Scientist: The target is a 2OG-Fe(II) oxygenase from Sphingomonadales: MLPRHSTFDDFLPAADAQALLDFVLSHDEGFAAAQVTSRSGHKVDLSHRNAASLKLDWSAEGRAFRDMLKSRLPRIFAACGMREFAPVVFELECVAHRDGGKFGTHIDTLTDRDRQDSDRVVSAVYYFCREPRRFTGGALALYAIGDGRSVEIEPLHNRLVVFPSFVPHEVLPVSVPGNSFADARFSINCWLRRKRS

The starting design is a 90-residue minibinder: MSLRLLYIIVDSNPDVREEFDFDKPKDVRKFFRKAIKAVETFFRIILENFFDDEEEREELEDQYEEFVEAAKDFAEDELERIEERRRRRR

Predicted complex (target, then binder):
């Protein structure tokens, strides 16, 4: 069985996608090395994940993205083969992959329920970048449980990809000639979480 | 592929992500106890959220059983490897 996923191209109005790009390009100093979740807390591990993240303190741009995502929830749940649930807790992370950026194979499901009050159920990744694209690589590889069949999703500007959080996946290595921040692969990672009852 | 999924689940979760010395029987047993618990929770979360179809549930349950058995077989093989190596040193 191929991994369940769906893509939505031209996800935001073009002006909103541009505003988001302009926002992150003006905040390059706000990006810090992205963490990998660990037992004793969050740690930076460049061998597994090489990315930079911006803590979301977005007022206009982040809200516009979240509102659009929220308006598409019925389609997103259907695309992932699940029943709708409410309320949905949104967890967002803005990420830049510069030259050498990657994220090794992992799942988004958090299995330590004692440390979590909600489960990650759906993963969504929204891509944006300069046009024309100045980086190469950086595809999202999704893997089937059981037989190892895979699909690769191109990180096209203004594309959202959604998949169940249990699907194993990785970000393949990114190459940015000259390693300019403006030419990086940007994304908003989003996890839709369901409160345990 | 079962063992690859097991390591992916373990590596993705903070409570089981620690350094283990697979030449020590205690570490082998501890790793697999933690790994099996994480796999059980992983499949429970899937079953709670995705499958209303009985055939899909049965297939998922079969995959879960296969993963658990593969992990147990690997743990037994690793413990036997350690014992065989200790005999050869004597």
């Amino acid at each position: 069985m191929l991994p369940r996923h769906s893509t939505f191209d031209d996800f935001l109005p073009a002006a909103d996608a541009q505003a988001l790009l302009d926002f992150v390009l003006s905040h390059d100093e706000g990006f810090a090395a992205a963490q990998v979740t660990s037992r004793s807390g969050h740690k930076v591990d460049l061998s597994h994940r090489n990315a930079a993240s911006l803590k979301l303190d977005w007022s206009a741009e982040g809200r516009a993205f979240r509102d659009m995502l929220k308006s598409r929830l019925p389609r997103i749940f259907a695309a992932c083969g699940m029943r709708e649930f409410a309320p949905v807790v949104f967890e967002l992370e803005c990420v830049a992959h510069r030259d050498g950026g990657k994220f090794g194979t992992h799942i988004d499901t958090l299995t330590d329920r004692d440390r979590q009050d909600s489960d990650r159920v759906v993963s969504a990744v929204y891509y944006f970048c300069r046009e024309p694209r100045r980086f190469t690589g950086g595809a999202l590889a999704l893997y089937a449980i059981g037989d190892g069949r895979s699909v690769e999703i191109e990180p096209l500007h203004n594309r959202l990809v959604v998949f169940p959080s249990f699907v194993p996946h990785e970000v393949l290595p990114v190459s940015v000639p000259g390693n300019s921040f403006a030419d990086a692969r940007f994304s908003i990672n989003c996890w839709l979480r369901r409160k345990r009852s | 592929m079962s063992l690859r999924l097991l390591y992916i689940i373990v590596d993705s979760n903070p409570d089981v992500r620690e350094e283990f010395d697979f030449d020590k029987p205690k570490d082998v047993r501890k790793f697999f106890r933690k790994a099996i618990k994480a796999v059980e929770t992983f499949f429970r979360i899937i079953l709670e959220n995705f499958f209303d179809d009985e055939e899909e549930r049965e297939e998922l349950e079969d995959q879960y059983e296969e993963f658990v058995e593969a992990a147990k077989d690997f743990a037994e093989d690793e413990l036997e490897r350690i014992e065989e190596r200790r005999r050869r040193r004597r």

How does it sit?

Colleague: All the structures and binding outcomes here are computed predictions, not measurements. Binder helix 1 lies along target T105 to I107. On helix 2, F42 nestles among target I107, T109, I145 and F166, while E48 pairs with target R113. Binder F50, in the following loop, meets a hydrophobic patch of target M82, V121, P164 and F166.

Scientist: What happens with E18D in the first loop, N49F on helix 2 and Q63L on helix 3?

Colleague: Predicted binding is about unchanged, so the starting design stays. D18 forms a salt bridge with target R39, and L63 meets target G146. F49 trades a hydrogen bond to target R194 for packing around target M82 and F166, and the pose shifts. Gains and losses may cancel.

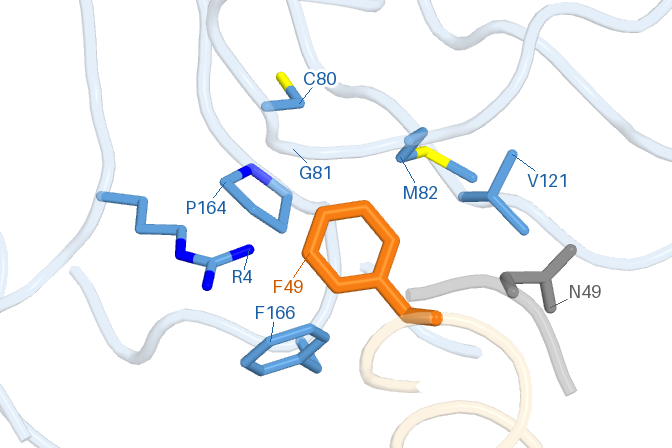
Binder N49F, old side chain gray and new orange, with target residues including M82, V121 and F166 in blue. Only one of the repeated predictions is pictured each time, with dashes for its possible hydrogen bonds; the discussion ignores those that don't recur across predictions.

Scientist: And R4E on helix 1, K34Y on helix 2 and F50W?

Colleague: The calculation has no real preference, so none is kept. Binder position 4 loses its hydrogen bond to target T105, and position 34 still lacks a steady partner. In a shifted pose, W50 leaves the hydrophobic patch for target R4, perhaps because of its bulk.

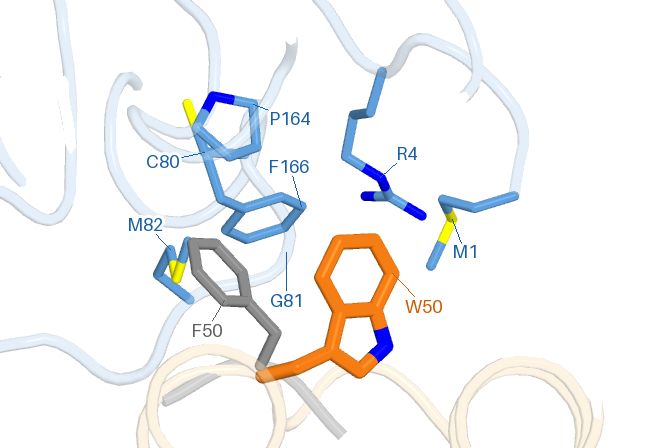
Binder F50W with target R4, M82, P164 and F166.

Scientist: What about S12F on helix 1 with D15S in the first loop?

Colleague: That mutant is predicted to bind more weakly. F12 gives up serine's hydrogen bond to the target I107 backbone and meets target V36, H48 and H106 instead. S15 loses the salt bridge to target R115. Either substitution could be responsible.

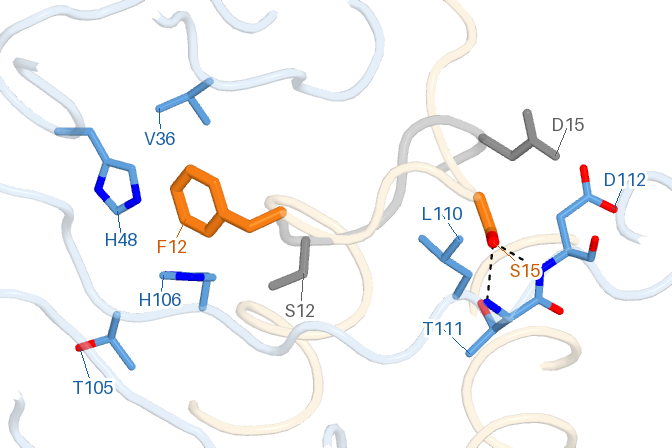
Binder S12F and D15S with target V36, H48, H106 and D112.

Scientist: How do E18R and F50Y fare?

Colleague: They come out ahead in the prediction, giving the best design so far. Y50 keeps phenylalanine's hydrophobic contacts and adds a hydrogen bond to the target V121 backbone. Position 18 only grazes target R39 before and after, so tyrosine seems the likelier contributor, though the pair is not separated.

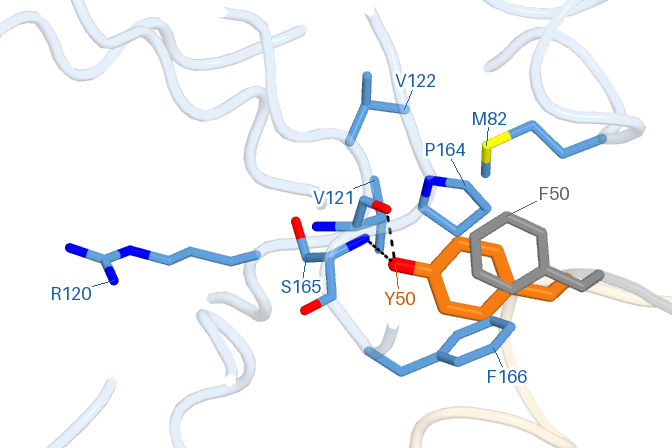
Binder F50Y with target M82, V121, P164 and F166.

Scientist: Suppose we add Y7F, F42Y and E59F, one on each helix?

Colleague: These are expected to enhance affinity, and all carry forward. Y42 keeps most of the old ring's contacts while hydrogen bonding to the target F166 backbone, which plausibly satisfies its hydroxyl in nonpolar surroundings. Position 7 stays off the interface. F59 now brushes target I145, against which binder Q63 and F67 also settle. The credit belongs to the set.

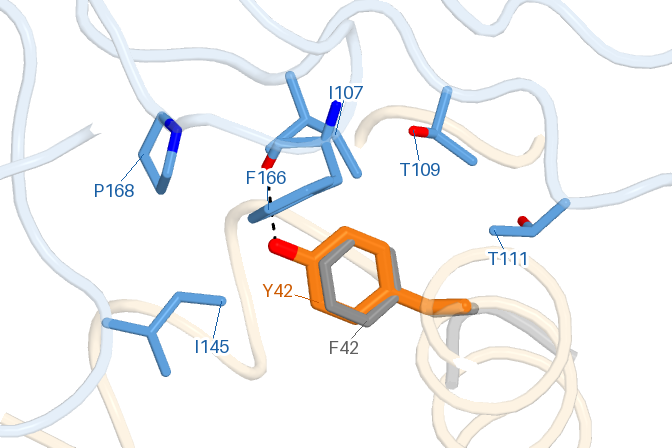
Binder F42Y with target I107, T109, I145 and F166.

Scientist: What do Y42V and Y50L do?

Colleague: They are predicted to weaken binding greatly. Both tyrosine hydrogen bonds vanish and the pose moves. V42 reaches only target T109, while L50 leaves the patch, its backbone bonding to target R83. These smaller side chains probably cannot fill the space the rings occupy.

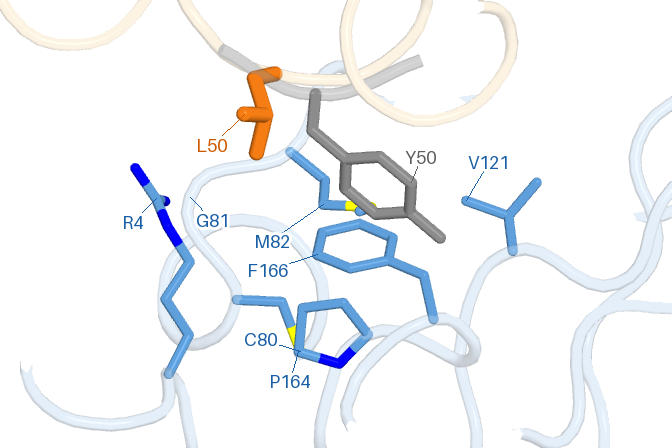
Binder Y50L with target M82, V121, P164 and F166.

Scientist: And I9L on helix 1, with N49K and Y50D?

Colleague: This mutant is disfavored by the calculation. L9 retains contact with target I107, but K49 loses the bond to target R194 and sits near the like charge of target R4. D50 abandons the patch to pair with target R83. The binder shifts and loses its salt bridges to target R113 and R115, apparently a poor trade.

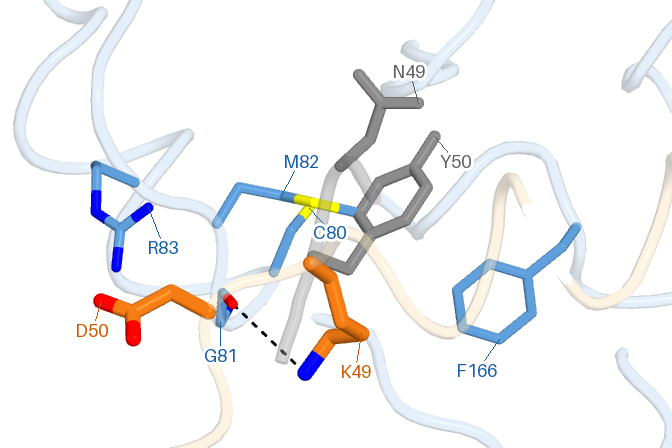
Binder Y50D and N49K with target M82, R83 and F166, the old binder overlaid on the new pose.

Scientist: What about R17G alone, in the first loop?

Colleague: Expected affinity hardly moves, and R17 stays. Contact with target R39 fades, while binder D52 gains a salt bridge to target R83. The arginine side chain seems to contribute little.

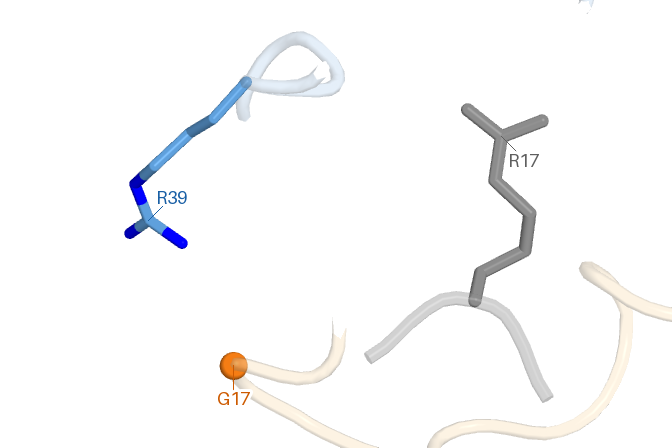
Binder R17G with target R39, the old binder overlaid on the new pose.

Scientist: How about I9Y and D11S on helix 1, plus N49P?

Colleague: That falls far behind in the prediction. No reliable placement emerges, so contacts cannot explain it. Proline might disrupt the end of helix 2, or tyrosine might crowd target I107 where binder I9 rests, but both are guesses.

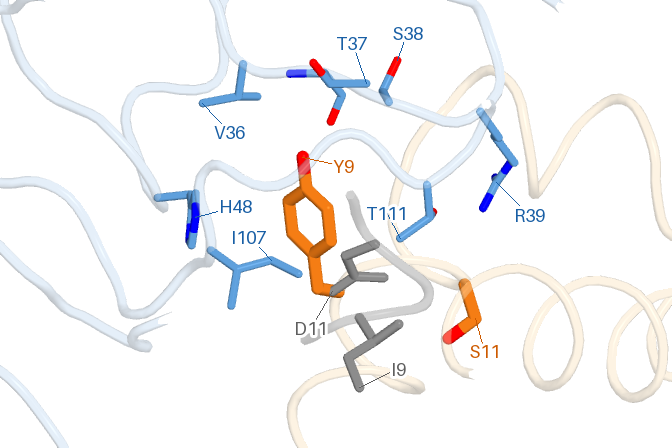
Binder I9Y and D11S with target T37, I107 and T111, the mutant overlaid on the earlier pose.

Scientist: And D11N, Y42E and Y50H?

Colleague: They are expected to reduce affinity sharply. N11 loses a faint contact with target T37. In a shifted pose, E42 bonds to target T109 but loses target I145 and F166, and H50 retains only target F166. These more polar replacements probably suit the hydrophobic surface poorly.

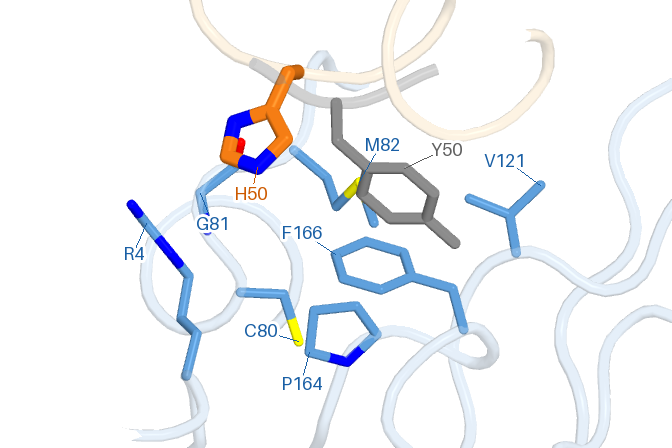
Binder Y50H with target M82, V121, P164 and F166.

Scientist: What of N49Q with the loop substitutions N13V and F51L?

Colleague: The prediction is roughly a tie, leaving the best design so far in place. L51 gains packing and a backbone hydrogen bond with target G81. However, V13 and Q49 lose hydrogen bonds to target T111 and R194 respectively, and salt bridges to target R113 and R115 disappear, possibly offsetting the gain.

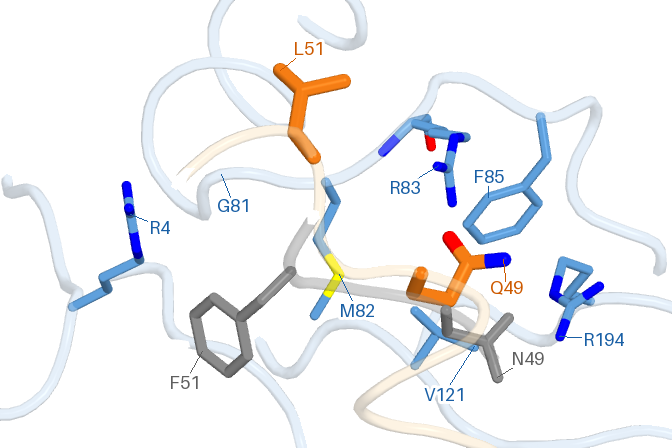
Binder N49Q and F51L with target G81, M82, V121 and R194.

Scientist: And F51G alone?

Colleague: It is predicted to bind more tightly, and it is kept. Phenylalanine only skims target R4 and G81, whereas glycine bonds backbone to backbone with that G81. The backbones of binder N49 and Y50 now bond to target R83, which also pairs with binder D52. Glycine's flexibility may let the loop settle there, even though Y50 loses target P164 and V121, hydrogen bond included.

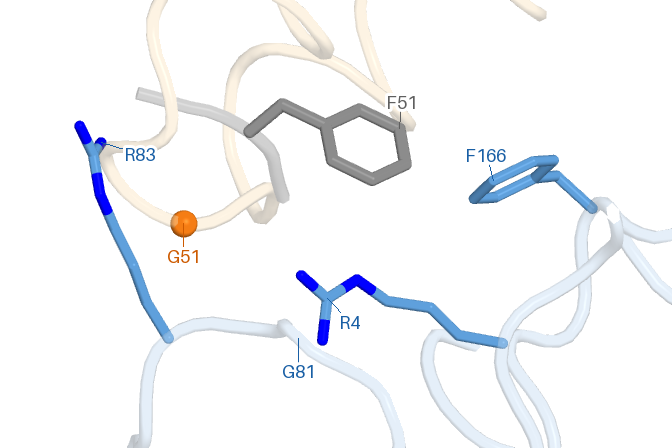
Binder F51G with target R4, G81, R83 and F166.

Scientist: What happens with F7L, D11S and, on helix 3, R57M?

Colleague: The calculation strongly disfavors them, and the contacts do not say why. Position 7 remains off the interface, position 11 still grazes target T37, and M57 removes a like charge near target R83. Binder P14 loses target T37, but other contacts appear.

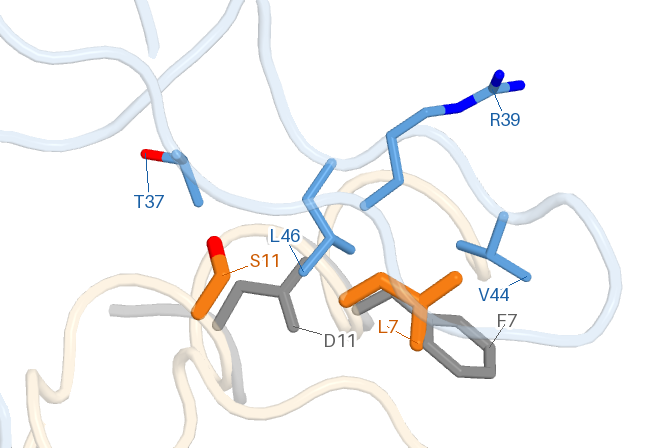
Binder D11S and F7L with target T37, R39, V44 and L46.

Scientist: How about S12Y, with Y42E and I45Y on helix 2?

Colleague: Predicted binding is much weaker, with no dependable pose to inspect. In the best design so far, S12 lies against target I107, Y42 bonds to target F166, and I45 fits against target T109, R113 and D119. Added bulk or the lost ring could spoil that fit.

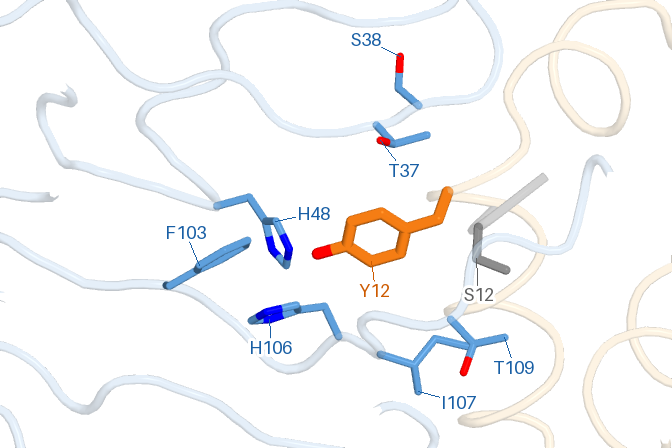
Binder S12Y with target H48, H106 and I107, the mutant overlaid on the earlier pose.

Scientist: And S12A, N13A and D15P?

Colleague: This mutant is favored by the calculation and carries forward. A12 loses the hydrogen bond to target T111 but rests against it and target I107, while A13 keeps contact with target D112. P15 gives up the salt bridge to target R115 but also removes a negative charge beside target D112. Less repulsion or a stiffer loop may help, though no substitution is isolated.

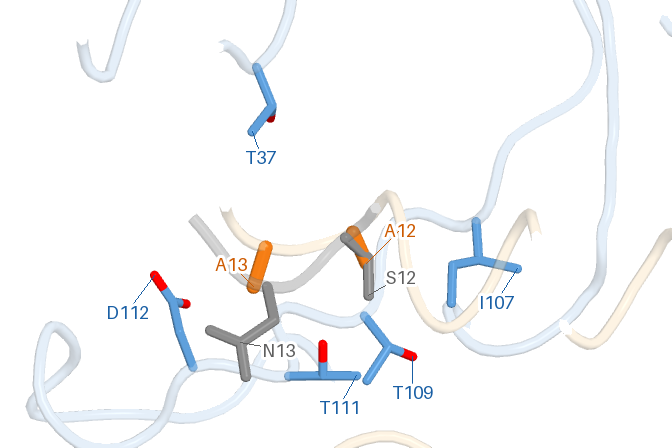
Binder S12A and N13A with target I107, T111 and D112.

Scientist: Which design is best overall?

Colleague: That one, which is predicted to bind far more tightly than the start. It carries Y7F, S12A, N13A, D15P, E18R, F42Y, F50Y, F51G and E59F: MSLRLLFIIVDAAPPVRREFDFDKPKDVRKFFRKAIKAVETYFRIILENYGDDEEEREFLEDQYEEFVEAAKDFAEDELERIEERRRRRR

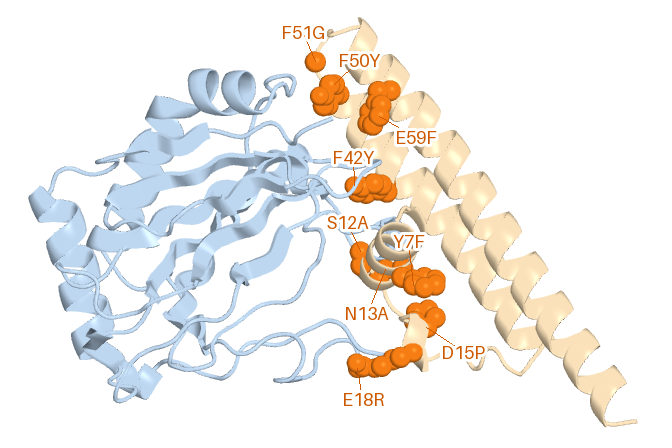
The final complex, target pale blue and binder pale orange, with side chains that differ from the start as orange spheres.

Scientist: So what does this target want from a binder?

Colleague: The predictions favor aromatic rings at binder positions 42 and 50, against the hydrophobic surface around target F166, with Y42 also bonding to its backbone. Nonpolar binder I8, I45 and I46 extend the interface, and L5, F59 and F67 cover target I145. Acidic binder E48 and D52 complement target R113 and R83.

They also favor a small residue at binder position 12 and glycine at 51, where the loop backbone meets target G81 and R83. They argue against bulky rings at 12 and against smaller aliphatic or acidic residues at 42 and 50, although those warnings all come from combined substitutions.